A phenylalanine stands out from a helix on the target, a DUF4160 domain-containing protein from Gemmatimonadota. That helix, a neighbouring strand and the loop leading into the strand form the site addressed by a 73-residue minibinder. All structures and binding changes described here are computational predictions, not observations.

Target sequence: MPTVLKTAGFIIRVHGPPREHPPPHVHVERGHDELVVIRLGTATSPPSVWAVYRMRNVDVLRAFRLVETHHALIDAAWRRLHG

Starting binder sequence: MVYILVNKDGDEFEVTAMYEENEDNVEELYLDAKLSEEEVLEIIKEHFGLKTLRLTGSIDIEGQEYLFILAEQ

The predicted pose of the binder on its target:
């Protein structure tokens, strides 16, 4: 489960393929127990928040913005691993 | 752009808004959890002066529901 980027205390990870093939997504972690799962954007839809675990709303939004800012890098990492 | 996250926390919806042009400018609004989704969206639209809203759906995690909104003022 490779790390794509670490910044501002967040760790952005792309997980390897599961048995099923879910839409492209990333896990953004912070500290010991905070996690947000973000579905990556497509040509027709923006990224979206799929799941939140023990993360304050403001930190979820900050994680979302980091995913938006680094979307191209994250897309490349996803495609490398799943593609 | 304004990035808005709504979650239900007990008897209230917690609405958190972060502005693209100044991400340190974070606003919070608390709404009665008895309000419908439509009512919540109308209040958010009026309170933040939004022109357009794009909903990205609801997510139910550990008994909490989240609504994520991308919006222009």
């Amino acid at each position: 489960m490779p790390t794509v980027l670490k910044t501002a205390g967040f760790i952005i990870r792309v997980h390897g393929p599961p048995r099923e093939h879910p839409p492209p997504h990333v896990h953004v972690e912070r500290g010991h127990d905070e996690l947000v799962v973000i579905r990556l954007g497509t040509a027709t839809s923006p990224p979206s928040v799929w799941a939140v675990y023990r993360m304050r709303n403001v930190d979820v939004l900050r994680a979302f913005r980091l995913v938006e800012t680094h979307h191209a890098l994250i897309d490349a990492a996803w495609r490398r691993l799943h593609g | 752009m304004v990035y808005i996250l709504v979650n239900k926390d007990g008897d209230e919806f917690e609405v958190t808004a972060m502005y693209e042009e100044n991400e340190d400018n974070v606003e919070e609004l608390y709404l009665d959890a008895k309000l419908s989704e439509e009512e919540v969206l109308e209040i958010i639209k009026e309170h933040f002066g939004l022109k357009t809203l794009r909903l990205t759906g609801s997510i139910d995690i550990e008994g909490q529901e989240y609504l994520f909104i991308l919006a222009e003022q």

The phenylalanine is the target's F64, initially contacted by the binder's Y3, F68 and L70. Each trial alters the best design so far, called the incumbent, and its changes are discarded unless said to be kept.

## Trial 1: L5E and D24N

Relative to the incumbent, L5E with D24N is predicted to strongly disfavor complex formation. Binder L5, in strand 1, rests against target N57, V60 and L61, whereas loop residue D24 has no lasting contact. The variant finds no reliable pose, plausibly because a carboxylate is costly to bury against this largely nonpolar patch.

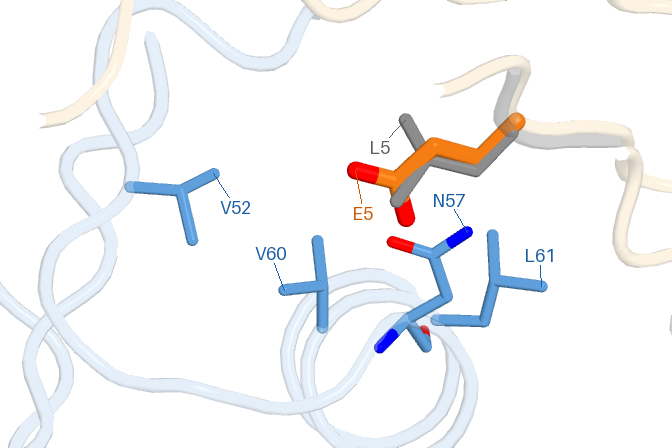
L5E laid onto the earlier pose near target V52, N57, V60 and L61, with the old side chain gray, the new one orange and target residues blue. Throughout, dashed lines are the polar contacts of just the one model drawn; the text goes by what most predictions agree on, which may be fewer bonds.

## Trial 2: S58A and Q64N

With S58A and Q64N, predicted binding goes up, and both are kept. In binder strand 4, S58 had no stable contact, but alanine nestles against target V49 and W50. Its neighbour I59 gains backbone hydrogen bonds to target W50 and V52, suggesting that a small nonpolar side chain helps the strands pair. Binder position 64, in strand 5, stays off the interface.

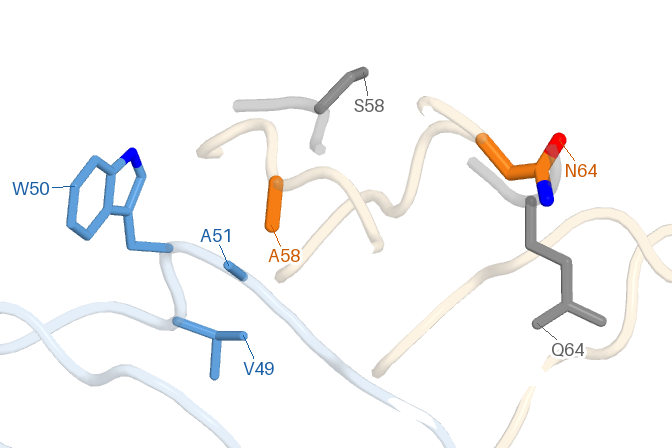
S58A and Q64N, with the old binder laid onto the new pose, near target V49, W50 and A51.

## Trial 3: N7S and G57H

N7S and G57H together seem to enhance computed affinity, and both are kept. Serine in binder strand 1 preserves the asparagine's hydrogen bond to target N57. In strand 4, glycine grazed target V49 and W50, and histidine grazes only V49. Binder E14 gains a backbone hydrogen bond to target N57, which may explain the improvement, though neither change can be credited alone.

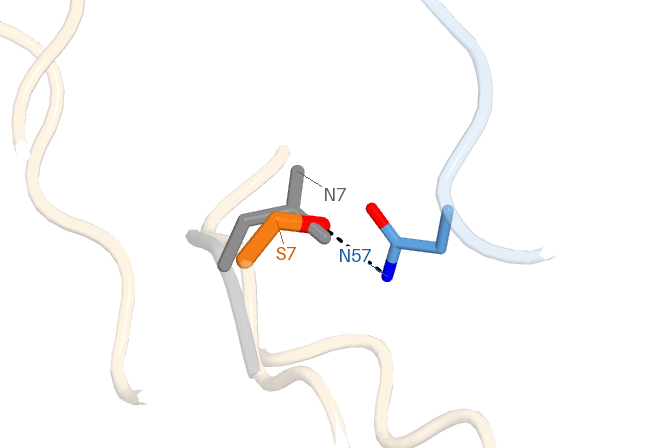
N7S beside target N57.

## Trial 4: L5V and F68W

The predicted verdict on L5V with F68W is reduced binding. Valine keeps the leucine's partners, and tryptophan in binder strand 5 keeps those of F68: target S48, V49, L61 and F64. The binder even adds contacts with target A51 and V52, so the contacts do not explain the loss. Valine may underfill its space, or tryptophan may crowd its own.

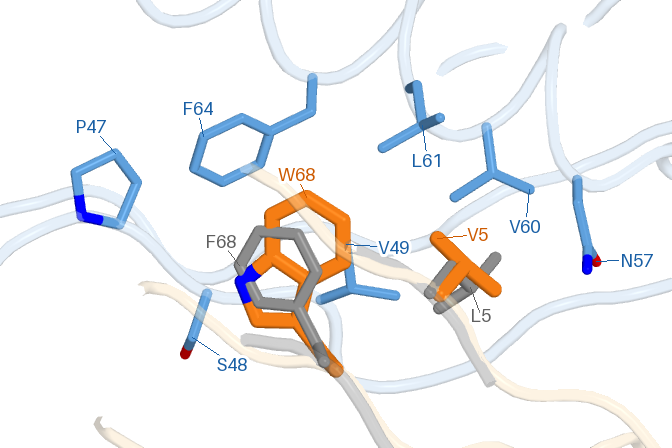
F68W and L5V among target P47, S48, V49, N57, V60, L61 and F64.

## Trial 5: R54K and F68L

Grafting R54K and F68L onto the incumbent greatly loosens its modelled grip. Lysine in binder strand 4 lies against target P46, as arginine did, but leucine retains only F64 of the ring's partners. Backbone hydrogen bonds to target N57 and V52 also disappear, although binder D60 now meets V52. Leucine probably cannot span the gap between the target's strand and helix.

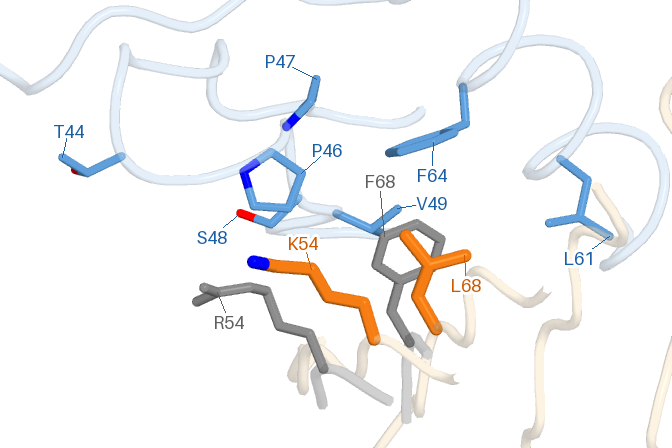
F68L and R54K with target T44, P46, P47, S48, V49, L61 and F64.

## Trial 6: M18R and E23I

With M18R and E23I in place, predicted binding falls sharply. Binder M18, in strand 2, lies against target L61, R62 and R65, while loop residue E23 forms a salt bridge with R65. The variant has no dependable pose. Together the changes remove an acid and add a positive charge beside the target's arginines, so repulsion is a likely cause.

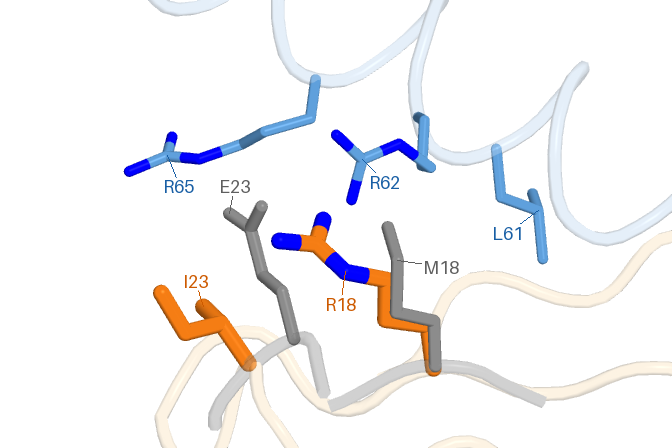
M18R and E23I near target L61, R62 and R65.

## Trial 7: E14A and A17P

Relative to the incumbent, E14A with A17P appears in the model to disfavor complex formation. Both lie in binder strand 2. Alanine only brushes target N57, losing the backbone hydrogen bond, and proline skims target L61 as A17 did. A new hydrogen bond from binder Y3 to target R65 does not compensate. Proline lacks an amide hydrogen and may distort the strand.

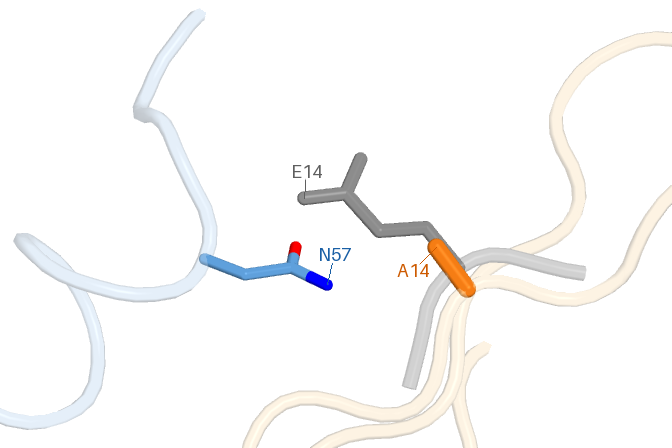
E14A beside target N57.

## Trial 8: I59V and D60K

If I59V and D60K are made, expected binding goes down steeply. In binder strand 4, position 59 trades its backbone bonds with target W50 and V52 for packing on S48, and position 60 loses its light touch on V52. The pose shifts, creating a salt bridge from binder E20 to target R65 but pulling binder R54 and T56 off target P46 and S48. The lost strand pairing probably outweighs the gains.

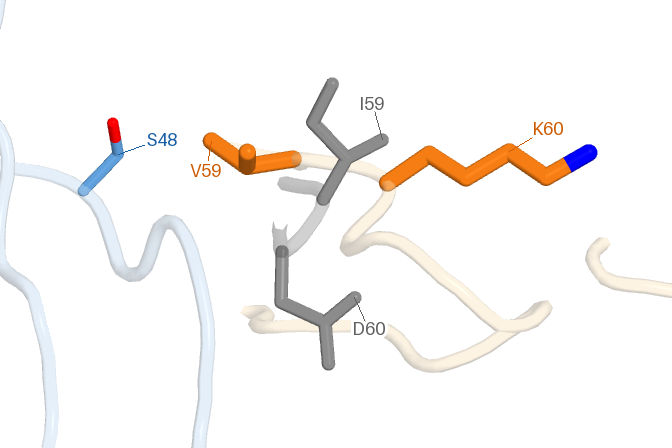
I59V and D60K, with the old binder laid onto the new pose, near target S48.

## Trial 9: Y3H and F68Y

Y3H and F68Y seem to diminish computed affinity greatly. Y3, in binder strand 1, packs against target F64, R65 and E68 and hydrogen-bonds to E68; histidine keeps only R65. Tyrosine at binder position 68 keeps only target L61, perhaps because its hydroxyl suits the nonpolar surroundings poorly. The backbone bond to target W50 is lost, and binder E20 approaches the like-charged target E68.

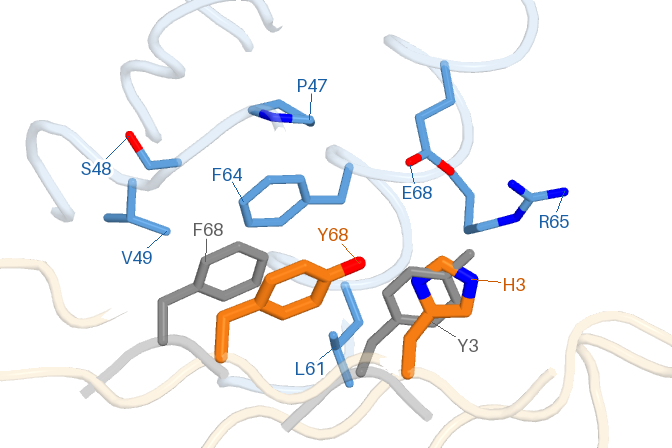
F68Y and Y3H with target P47, S48, V49, L61, F64, R65 and E68.

## Trial 10: Y3Q and E23V

For Y3Q with E23V, the predicted verdict is much reduced binding. Glutamine retains target F64 and the hydrogen bond to E68 but no longer covers R65. Valine touches target R65 but cannot form a salt bridge. Binder L5 gains a backbone bond to target N57, yet the weaker hold on R65 appears to matter more.

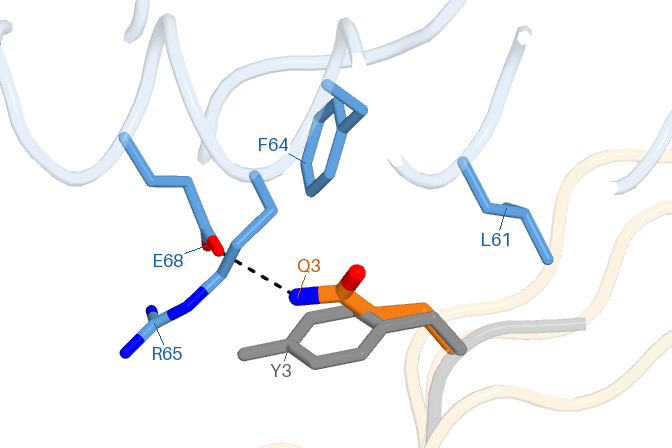
Y3Q beside target L61, F64, R65 and E68.

## Trial 11: I4Y and F68L

Grafting on I4Y and F68L is expected to loosen the binder's grip severely. I4, in binder strand 1, only just reaches target L61, and the variant yields no credible pose. F68L also featured in the large loss of trial 5, which casts suspicion on removing the ring, although the bulky tyrosine could disturb the binder's fold.

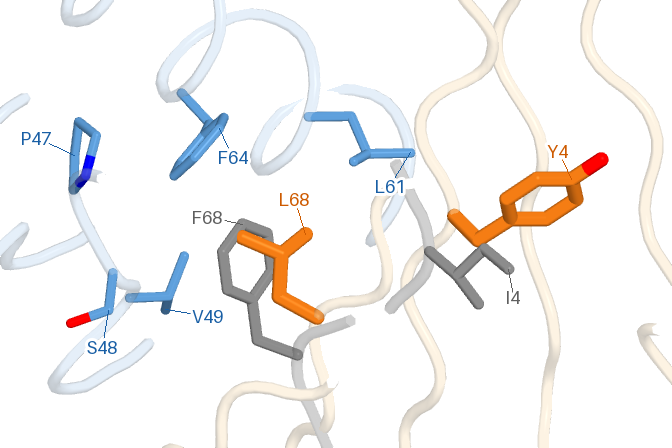
F68L and I4Y near target P47, S48, V49, L61 and F64.

## Trial 12: A58I and F68I

With A58I and F68I in place, modelled binding falls a long way. Binder position 58 keeps target V49 but loses W50, and position 68 keeps V49 and F64 but loses S48 and L61. Backbone bonds to target W50, V52 and N57 vanish, while binder E20 gains a salt bridge to R65. A branched side chain at position 58 may wedge the strands apart.

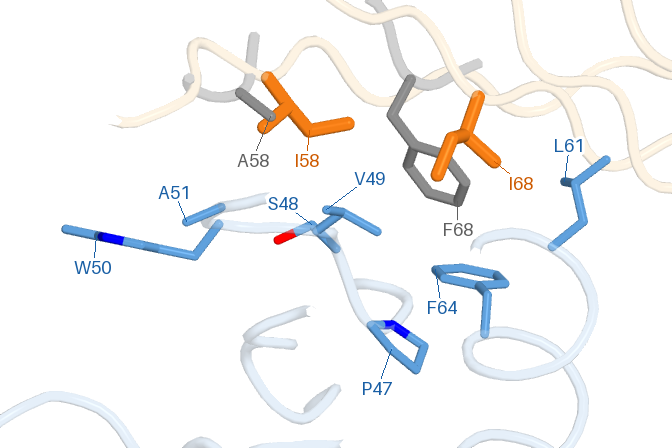
F68I and A58I with target P47, S48, V49, W50, A51, L61 and F64.

## Trial 13: L5E and R54I

Relative to the incumbent, L5E with R54I is computed to disfavor the complex heavily. No reliable pose emerges, so the fate of binder position 54's contact with target P46 is unknown. L5E accompanied the same result in trial 1, making buried charge the likelier explanation.

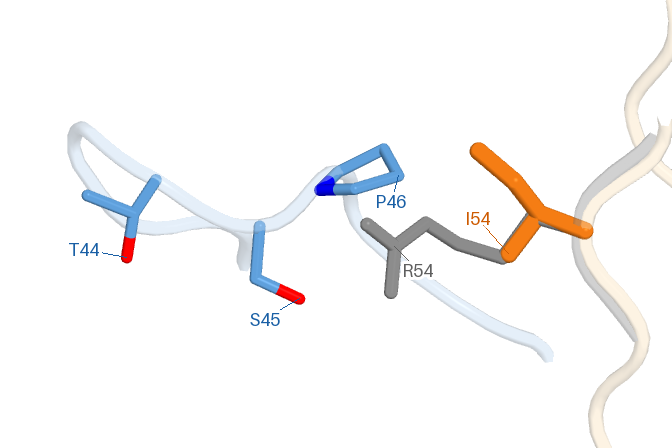
R54I laid onto the earlier pose near target T44, S45 and P46.

## Trial 14: Y3W and E14F

If Y3W and E14F are made, predicted binding drops markedly. The model cannot place this variant with confidence. Tryptophan lacks the tyrosine hydroxyl that can bond to target E68, and phenylalanine adds bulk where the binder's backbone meets target N57. Either could be responsible.

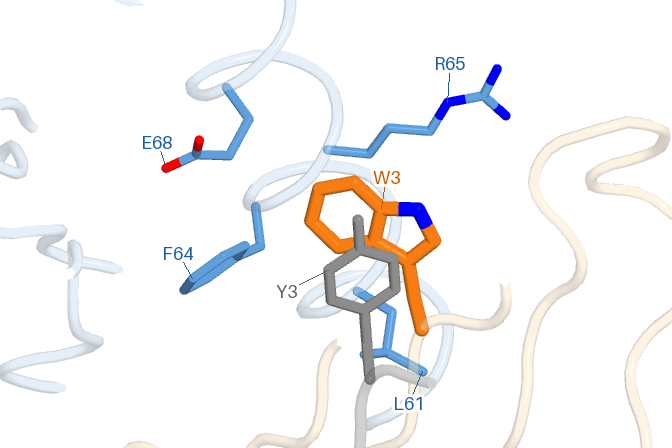
Y3W near target L61, F64, R65 and E68.

## Trial 15: T16M and M18F

T16M and M18F seem to diminish modelled affinity substantially. Binder T16, in strand 2, hydrogen-bonds to target N57 and fits against V58 and L61, with M18 further along the same helix. The variant's pose is uncertain. Losing the hydroxyl and enlarging both side chains may keep this strand from lying close to the helix.

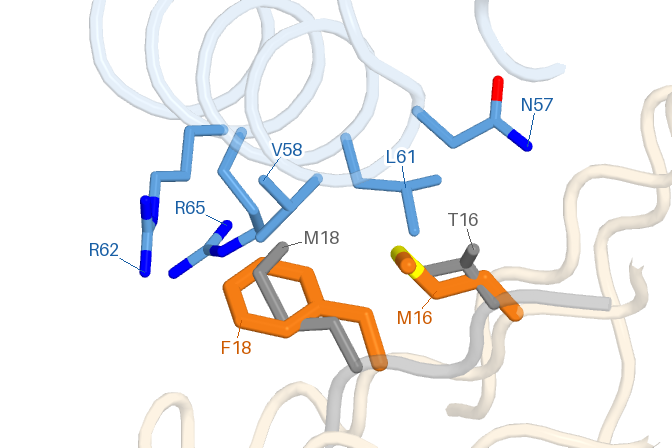
T16M and M18F near target N57, V58, L61, R62 and R65.

## Trial 16: L5F and L35K

The predicted verdict on L5F with L35K is improved binding, and both are kept. Phenylalanine retains target N57, V60 and L61, reaches across to V49 and V52, and gains a backbone hydrogen bond to N57. Binder position 35, in a loop, has no lasting target contact before or after. The ring's fuller packing between helix and strand is therefore the probable cause, though no variant isolates it.

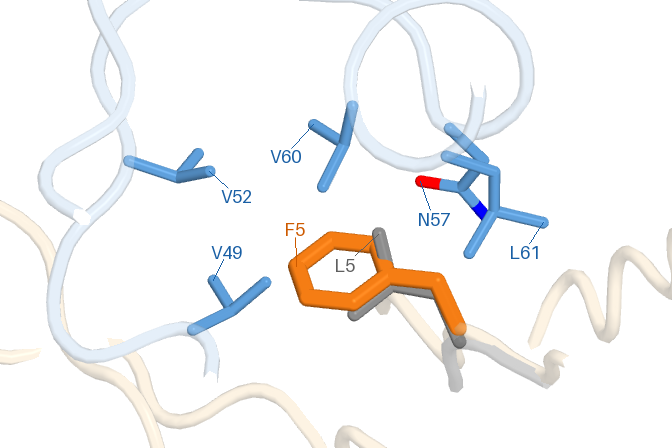
L5F among target V49, V52, N57, V60 and L61.

## The resulting design

The best design carries L5F, N7S, L35K, G57H, S58A and Q64N. It is predicted to bind far better than the start, and its modelled interface is a confident one.

Final binder sequence: MVYIFVSKDGDEFEVTAMYEENEDNVEELYLDAKKSEEEVLEIIKEHFGLKTLRLTHAIDIEGNEYLFILAEQ

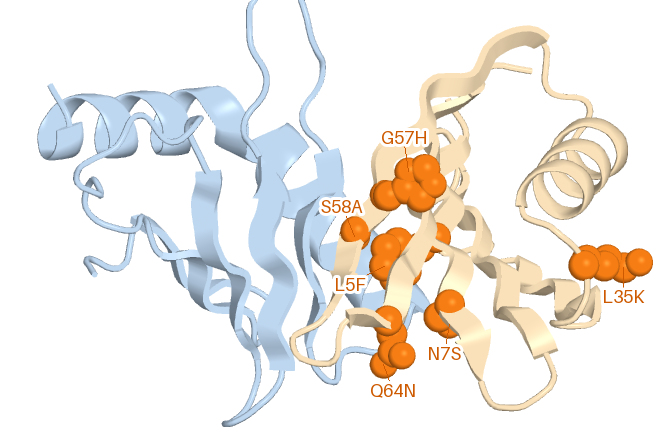
The final complex, with the target pale blue, the binder pale orange and side chains that differ from the start shown as orange spheres.

## What the target wants

Because the changes came in pairs, the preferences at single positions remain inferences. The predictions favor phenylalanine at binder positions 5 and 68, filling the nonpolar surface formed by target V49, V52, V60, L61 and F64. They also favor a small alanine at position 58, beside the I59 backbone that pairs with target W50 and V52.

Along the target's helix, the favored arrangement surrounds N57 with hydrogen bonds from binder S7, T16 and the backbone at positions 5 and 14. Binder M18 covers target L61 and R62, Y3 lies across F64 and R65 while bonding to E68, and the acidic E23 balances R65. Binder R54 and L70 cover target P46 at the edge.

The predictions argue against charge at binder position 5, replacing Y3 or F68 even with other aromatics, and removing the acid or adding positive charge near target R65. They also discourage proline or extra bulk in binder strand 2, and changes in strand 4 that break its pairing with the target.